Designing a minibinder against the edge of a β-strand

An exposed β-strand poses two chemical problems. Its backbone amides and carbonyls need hydrogen-bond partners in register, while its side chains need a complementary surface to rest against. The site considered here, on a putative topology modulation protein from Lactobacillus, combined such a strand with helices bearing nonpolar residues and lysines. All structures and binding outcomes below were computed rather than measured.

Target sequence: MMKRVLVLGCPGSGKSTFSRKLNQKTALPICYLDRLLWNSDKTTVSRDVFNQRLAKELQKPTWIMDGNYSFSLPMRLLRCDTIFC

Starting binder, 64 residues: MRAKIVERPDGSRVVVVEPDEDDENVVAQITPDGDEAYAIVITLNGREHRIEGVTPDAVVEIPQ

Computed backbone of the complex, before any changes:
């Protein structure tokens, strides 16, 4: 069963639309990578902190990763079971 | 639509799906189908397609 999904390329309406429809069909939660970048005071975090936050999300049993941040792709590739490209 | 299975060095595997322009609501699953083969089950637009005997790196075409 599909559990941990990377959306890297999508025809048509774009990646965010594809991810949202996938969430609706599967109930897999979407992790929006942009949201890992921000603190509550609207400052941005270092790459190290971003990676720590991402690593915590990747340990969860199910996810759809929505976002680019190419430096983080090797981490996301390690645990995914499905790629849409 | 095209799909394939990529096997990692540790033996885990990933299904890679290349949807066509009009493909939406795609769900993909793989299950073992023998020692070194898998079945890919694709739900596409409410229809289920089962392709058996898929080996790693073999590209399969899923019909409309």
């Amino acid at each position: 069963m599909m559990k941990r999904v990377l959306v890297l390329g999508c025809p048509g309406s774009g990646k965010s639309t594809f991810s949202r429809k996938l969430n609706q069909k599967t109930a897999l939660p979407i992790c929006y990578l942009d949201r890992l970048l921000w603190n509550s005071d609207k400052t941005t975090v270092s790459r190290d902190v971003f990676n720590q936050r991402l690593a915590k999300e990747l340990q969860k049993p199910t996810w759809i990763m929505d976002g680019n941040y190419s430096f983080s792709l090797p981490m996301r590739l390690l645990r995914c079971d499905t790629i849409f490209c | 639509m095209r799909a394939k299975i990529v096997e990692r060095p540790d033996g885990s595997r990933v299904v890679v799906v290349e949807p066509d322009e009009d493909d939406e609501n795609v769900v993909a699953q793989i299950t073992p189908d023998g020692d070194e083969a898998y079945a890919i089950v694709i739900t596409l637009n409410g229809r289920e397609h089962r392709i058996e005997g898929v080996t790693p790196d073999a590209v399969v075409e899923i019909p409309q």

The binder's second strand paired with the target strand, with backbone hydrogen bonds from Val15 to target Asp81 and Ile83, and from Val17 to target Ile83 and Cys85. Binder Val17 and Val26 also lay against target Phe84. Each mutant was made from, and compared with, the best design up to that point, called the parent.

V15N replaced binder Val15, whose side chain touched target Thr82 while its backbone joined the strand pairing. Predicted binding was far weaker. No reliable complex emerged, perhaps because asparagine is polar and favors strand geometry much less than valine does.

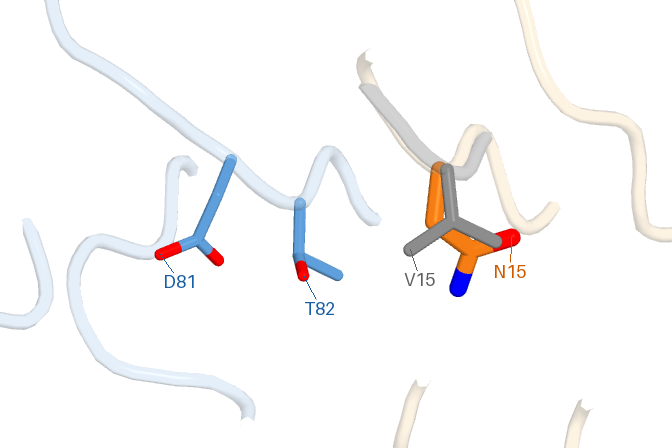
V15N beside target Asp81 and Thr82, with the old side chain gray, the new one orange and target residues blue. Only one of the repeated predictions is pictured each time, with dashes for its possible hydrogen bonds; the text goes by what most predictions agree on, which may be fewer bonds.

V16I added a carbon to the next binder residue, which rested on target Ile83. Predicted binding was essentially unchanged, and the parent was retained. Isoleucine kept the same partner, and a new contact between binder Val27 and target Met2 brought no evident benefit.

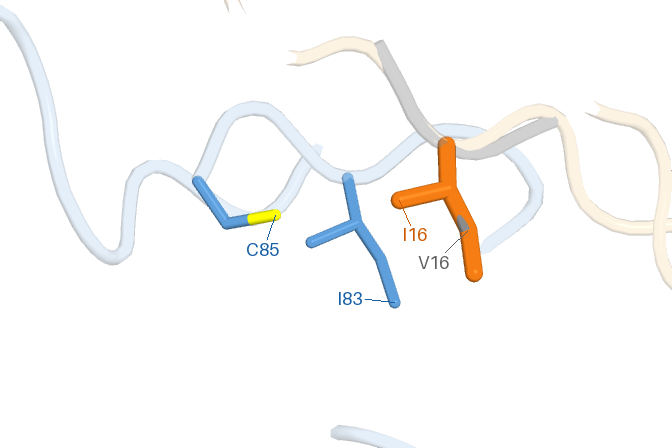
V16I with target Ile83 and Cys85.

P19A removed the proline ring just beyond the binder's pairing strand, where it met target Phe18. This mutant was less likely to bind, by the model. Alanine made a backbone hydrogen bond with target Cys85, and binder Val27 reached target Met2, but the Phe18 contact disappeared. The lost nonpolar packing probably outweighed those gains.

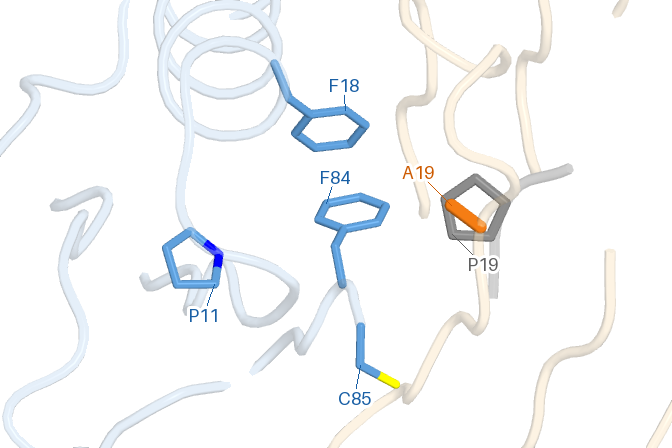
P19A among target Pro11, Phe18, Phe84 and Cys85.

E21F put an aromatic ring in place of a binder loop glutamate that lay against target Pro11. Predicted binding became much weaker, and the binder could not be placed with confidence. This loop position may prefer a side chain comfortable in water, though the cause remained unclear.

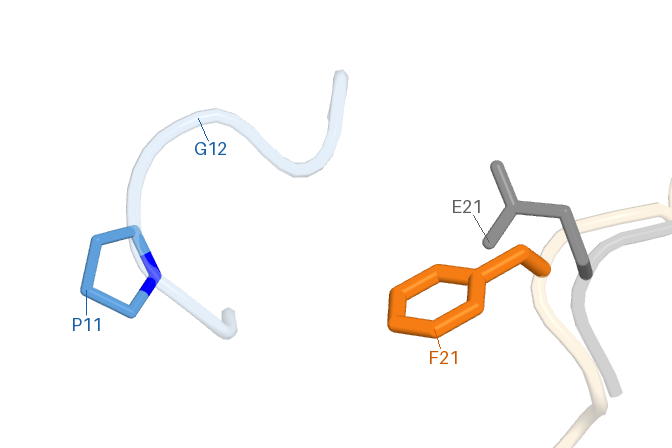
E21F near target Pro11 and Gly12.

V14W enlarged a valine in the binder's pairing strand that nestled among target Cys80, Asp81, Thr82 and Ile83. By the model, the mutant was far less likely to bind. It had no dependable bound arrangement, suggesting that the indole was too large for this enclosed spot.

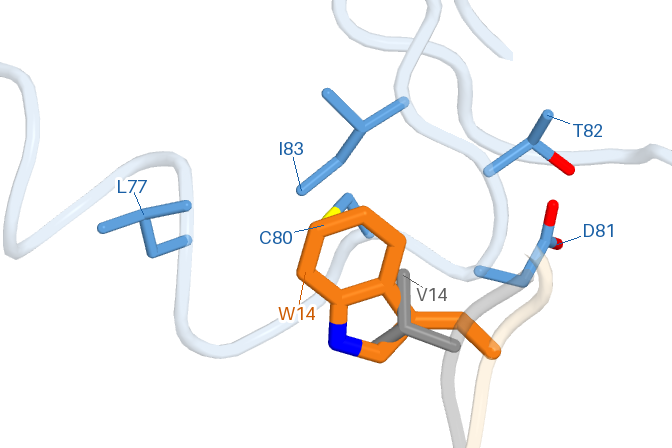
V14W laid onto the parent's pose, with target Leu77 and Cys80 through Ile83.

V15R introduced a long, positive side chain where binder Val15 touched target Thr82. Predicted binding was weaker. The residue's backbone bonds survived, but the binder shifted: position 15 left Thr82, and Val14 lost target Cys80, Asp81 and Thr82. New contacts from binder Val26, His49 and Ile51 to target Cys85, Leu73 and Leu77, respectively, apparently did not compensate.

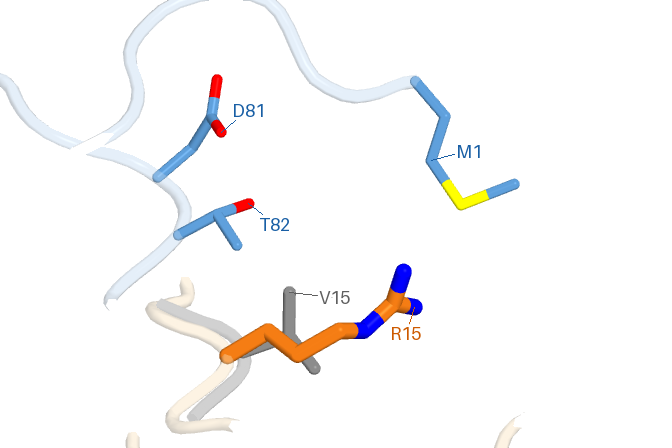
V15R with target Met1, Asp81 and Thr82.

V14H placed histidine where binder Val14 fitted against target Cys80 through Ile83. The result was much weaker predicted binding, with no trustworthy placement of the binder. Together with tryptophan, histidine suggested that a rigid ring fitted here less well than a compact aliphatic group.

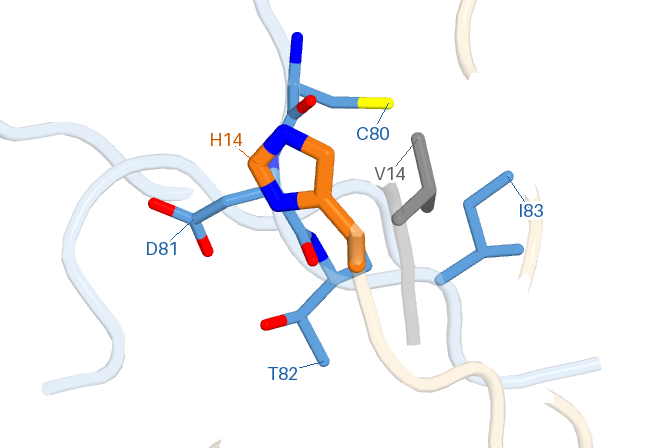
V14H laid onto the parent's pose, beside target Cys80 through Ile83.

N25E added a negative charge at a binder loop position that only grazed target Lys21. Predicted binding was stronger, and this mutant became the parent. Glu25 lay at the fringe of both target Lys21 and Lys25, so general electrostatic attraction was a plausible cause. Binder Val26 also gained target Phe18 and binder Val27 gained target Met2, while Val14 lost target Cys80.

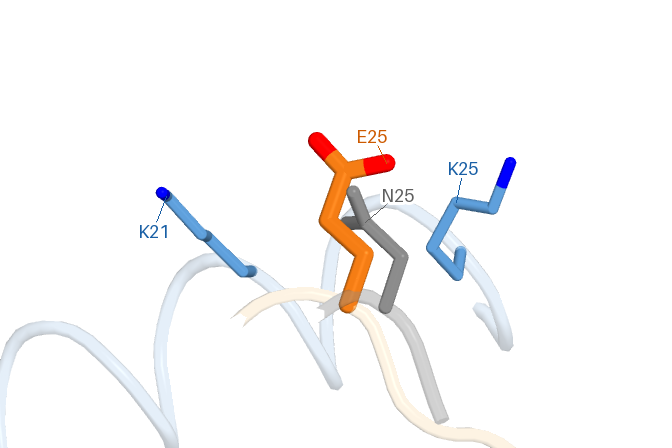
N25E near target Lys21 and Lys25.

E18D shortened a glutamate in the binder's pairing strand that made only glancing contact with target Cys85. The model made this mutant far less likely to bind than the new parent. Aspartate had no consistent target partner, and the binder docked differently. Since the charge was conserved, aspartate's poorer strand propensity may have been responsible.

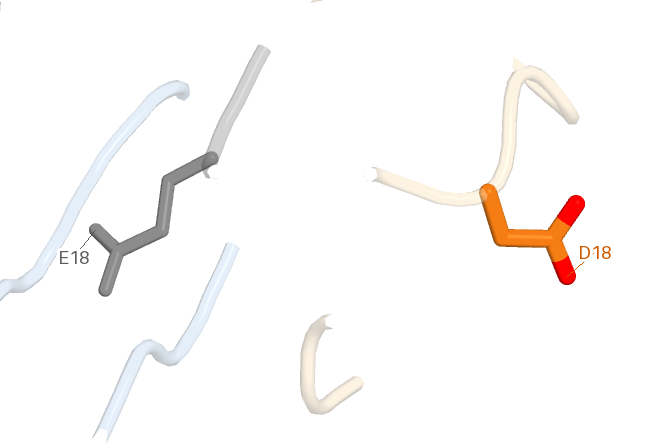
E18D with the parent laid onto the new pose and no target residue close enough to draw.

V27T exchanged a methyl for a hydroxyl in the binder's third strand, where Val27 then touched target Met2 and Thr26. The mutant was more likely to bind, by the model, and V27T was carried forward with N25E. Threonine contacted target Met2 and Lys25. It probably preserved valine's strand-friendly branching while better suiting a partly polar neighborhood.

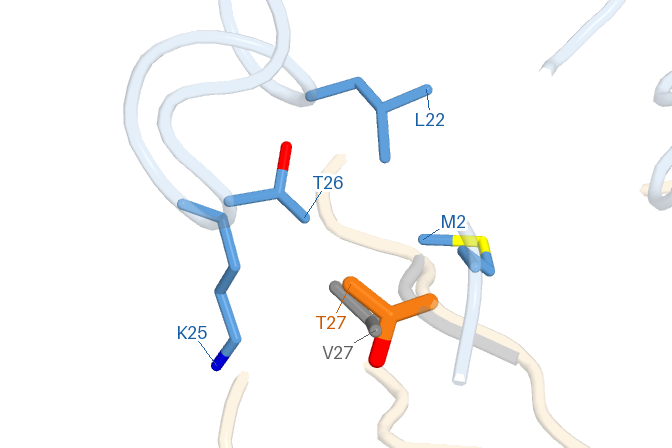
V27T among target Met2, Leu22, Lys25 and Thr26.

V15L lengthened binder Val15, which in this parent made only its backbone bonds to target Asp81 and Ile83. Predicted binding stayed about level, so valine remained. Leucine preserved those bonds, although binder Val14 lost its packing against target Asp81, as did Glu24 against target Lys21. A larger aliphatic group appeared tolerable.

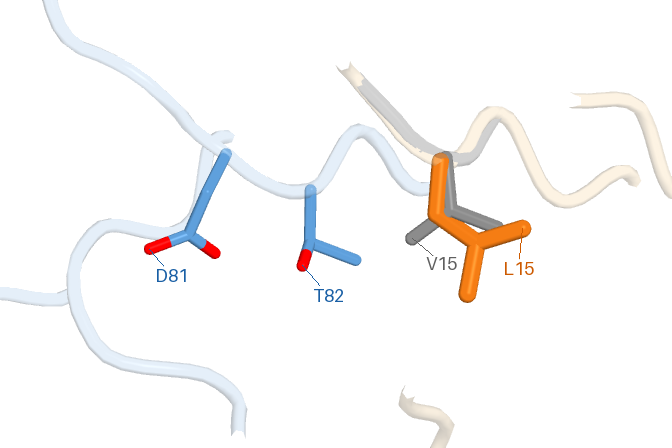
V15L beside target Asp81 and Thr82.

R8P changed an arginine in the binder's first strand that hydrogen-bonded to the backbone of target Leu77 and Cys80. Far weaker predicted binding followed. Proline made no lasting contact with the target. It could not donate those bonds and might also have distorted its own strand, two effects this mutant could not separate.

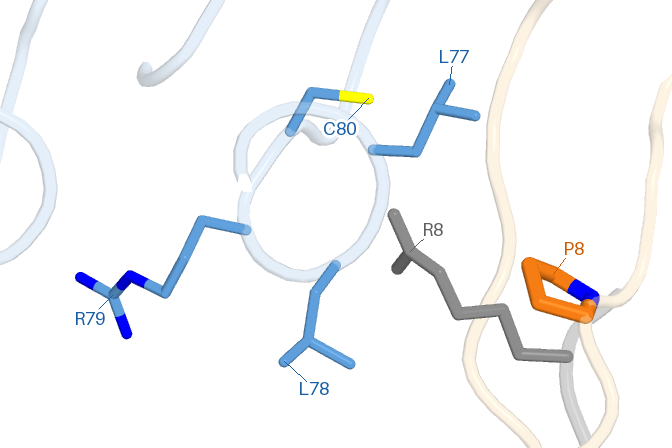
R8P with target Leu77 through Cys80.

V15R was next made in the parent carrying N25E and V27T, again replacing the valine paired with target Asp81 and Ile83. Predicted binding was much weaker. Arginine kept the pairing and touched target Thr82, but the binder moved, bringing its Val26 to target Leu8 and Cys85 and its Ile42 to target Leu73. Binder Val14 lost Asp81 and Thr82, and Val17 lost its backbone bond to Cys85, suggesting a poorly seated strand.

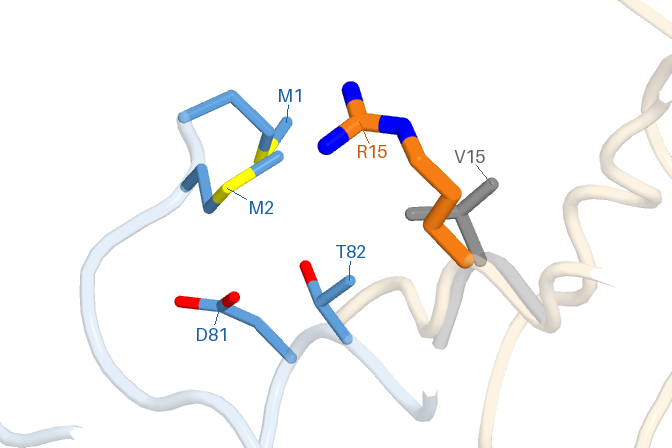
V15R among target Met1, Met2, Asp81 and Thr82.

A28L enlarged an alanine in the binder's third strand that lightly brushed target Met2 and Thr82. By the model, binding became far less likely. Leucine did settle against Met2, so the contacts did not explain the result. There may have been too little room for the extra bulk.

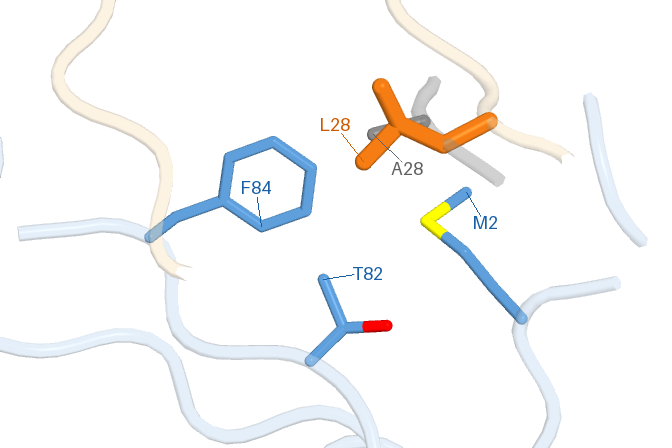
A28L with target Met2, Thr82 and Phe84.

R8M substituted a flexible, uncharged chain for the binder arginine that reached the backbone of target Leu77 and Cys80. Predicted binding was far weaker, and methionine found no stable partner. Because methionine is readily accommodated in strands, the missing hydrogen bonds became the likelier common explanation for both Arg8 mutants.

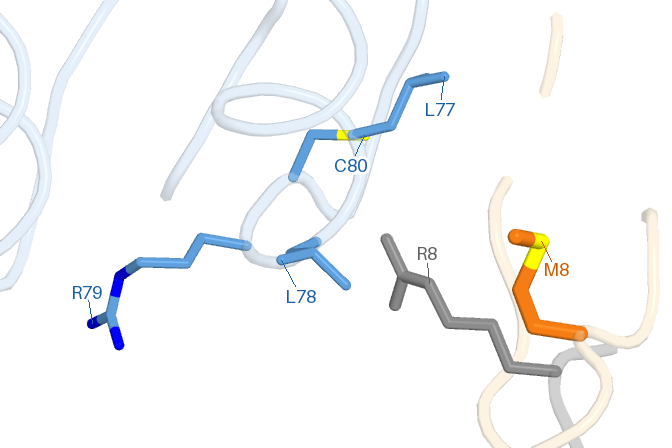
R8M beside target Leu77 through Cys80.

V15K put lysine at the binder position paired with target Asp81 and Ile83. This mutant was much less likely to bind, by the model. Those backbone bonds persisted in a displaced complex, with binder Pro19, Val26 and Ile42 meeting target Cys85, Gly9 and Leu77, respectively. Binder Val14 lost target Asp81 and Thr82, and Pro19 lost target Phe18. Like arginine, lysine seemed to unseat the strand.

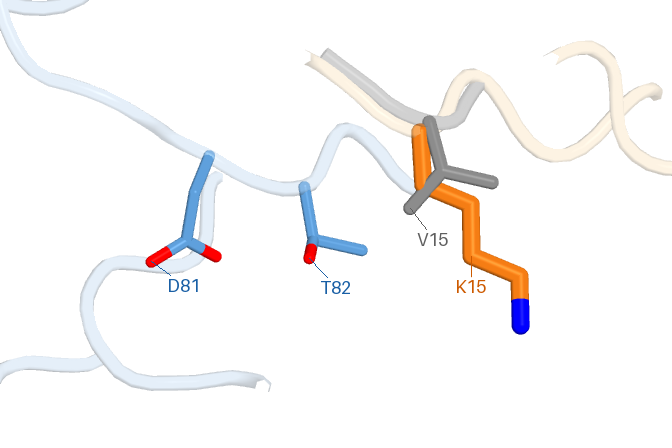
V15K near target Asp81 and Thr82.

P19L replaced the binder loop proline that leaned on target Phe18. Predicted binding grew stronger, and the mutation joined N25E and V27T in the parent. Leucine contacted both target Phe18 and Phe84 and made a backbone hydrogen bond with Cys85, although binder Glu24 lost its packing against target Lys21. Alanine had made the same bond in an earlier parent, so leucine's advantage probably depended on also covering the aromatic rings.

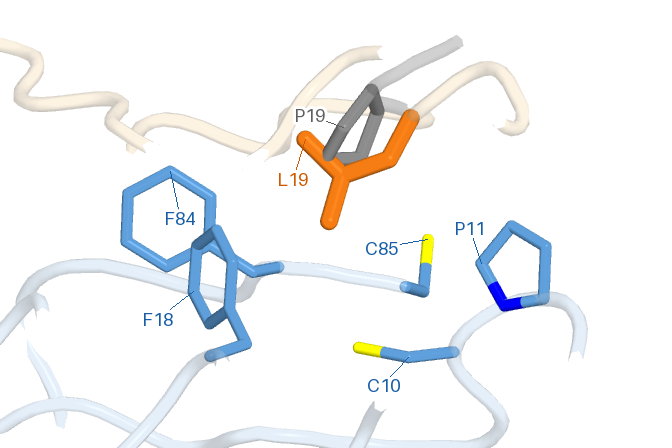
P19L among target Cys10, Pro11, Phe18, Phe84 and Cys85.

E24T removed the charge from a binder loop residue that formed a salt bridge with target Lys21. There was little change in predicted binding, and glutamate was kept. Threonine only skimmed target Phe18 and Lys21. The bridge apparently contributed little, perhaps because water competed for it or because binder Glu25 still supplied a nearby charge.

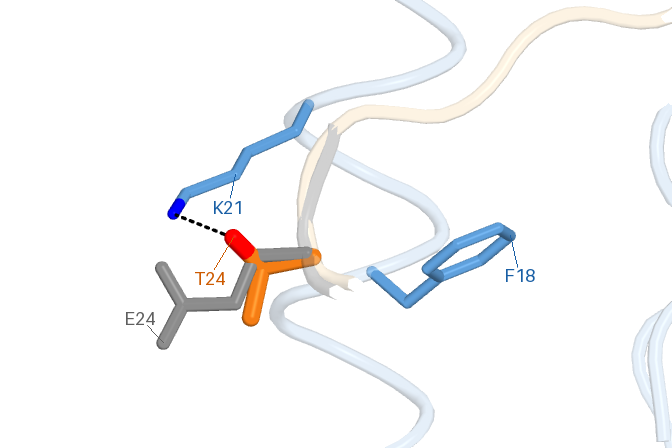
E24T with target Phe18 and Lys21.

V15L was repeated in the parent containing P19L, where binder Val15 touched target Thr82 and paired with Asp81 and Ile83. The mutant was about as likely to bind, by the model, and was not adopted. Its backbone bonds held without the Thr82 contact. Binder Val14, Val16 and Gln29 lost contacts with target Asp81, Ile83 and Met1, respectively, suggesting some tolerance in the packing around the paired strands.

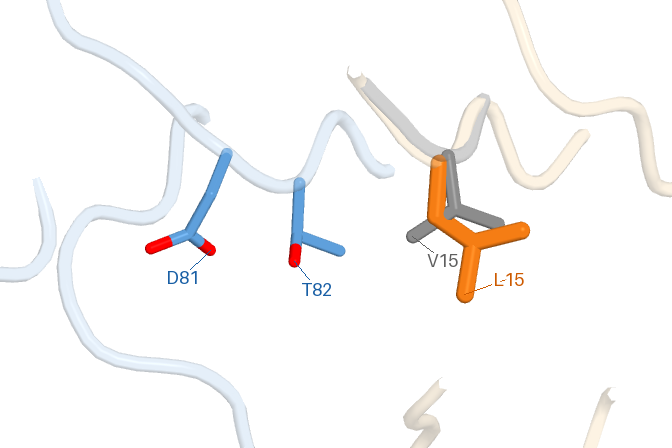
V15L alongside target Asp81 and Thr82.

The best design overall combined P19L, N25E and V27T, and its predicted binding was far stronger than that of the starting binder, with a confidently modelled interface.

Final binder: MRAKIVERPDGSRVVVVELDEDDEEVTAQITPDGDEAYAIVITLNGREHRIEGVTPDAVVEIPQ

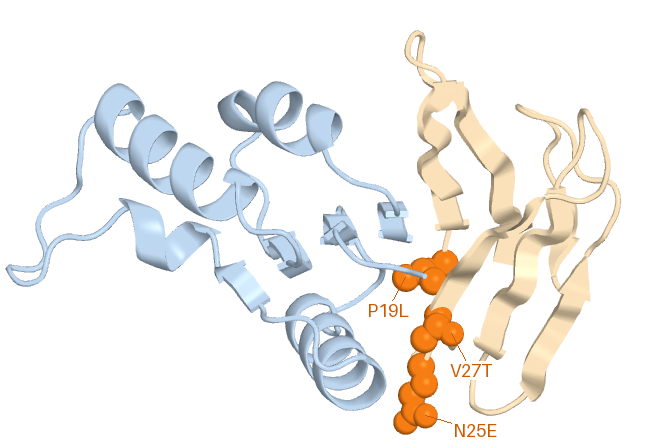
The final complex, with the target pale blue, the binder pale orange and side chains that differ from the start as orange spheres.

For this target, the predictions favored a binder strand whose backbone paired with target Asp81, Ile83 and Cys85 through positions 15 and 17, extended by loop position 19. Around that core, they favored compact valine at binder position 14, an aliphatic residue such as valine or leucine at 15, valine or isoleucine at 16, and leucine at 19 to cover target Phe18 and Phe84. Binder Val17 and Val26 shared that aromatic patch, though neither was varied. Arginine at binder position 8 supplied hydrogen bonds to the target backbone. Near the target's lysines, glutamate at binder position 25 and threonine at 27 were preferred, while the salt bridge from position 24 appeared dispensable.

The predictions disfavored aromatic rings at binder positions 14 and 21, asparagine or a positive charge at 15, alanine at 19, and loss of Arg8. They also disfavored aspartate at 18 and leucine at 28, a reminder that a residue with little target contact may still have little freedom to change.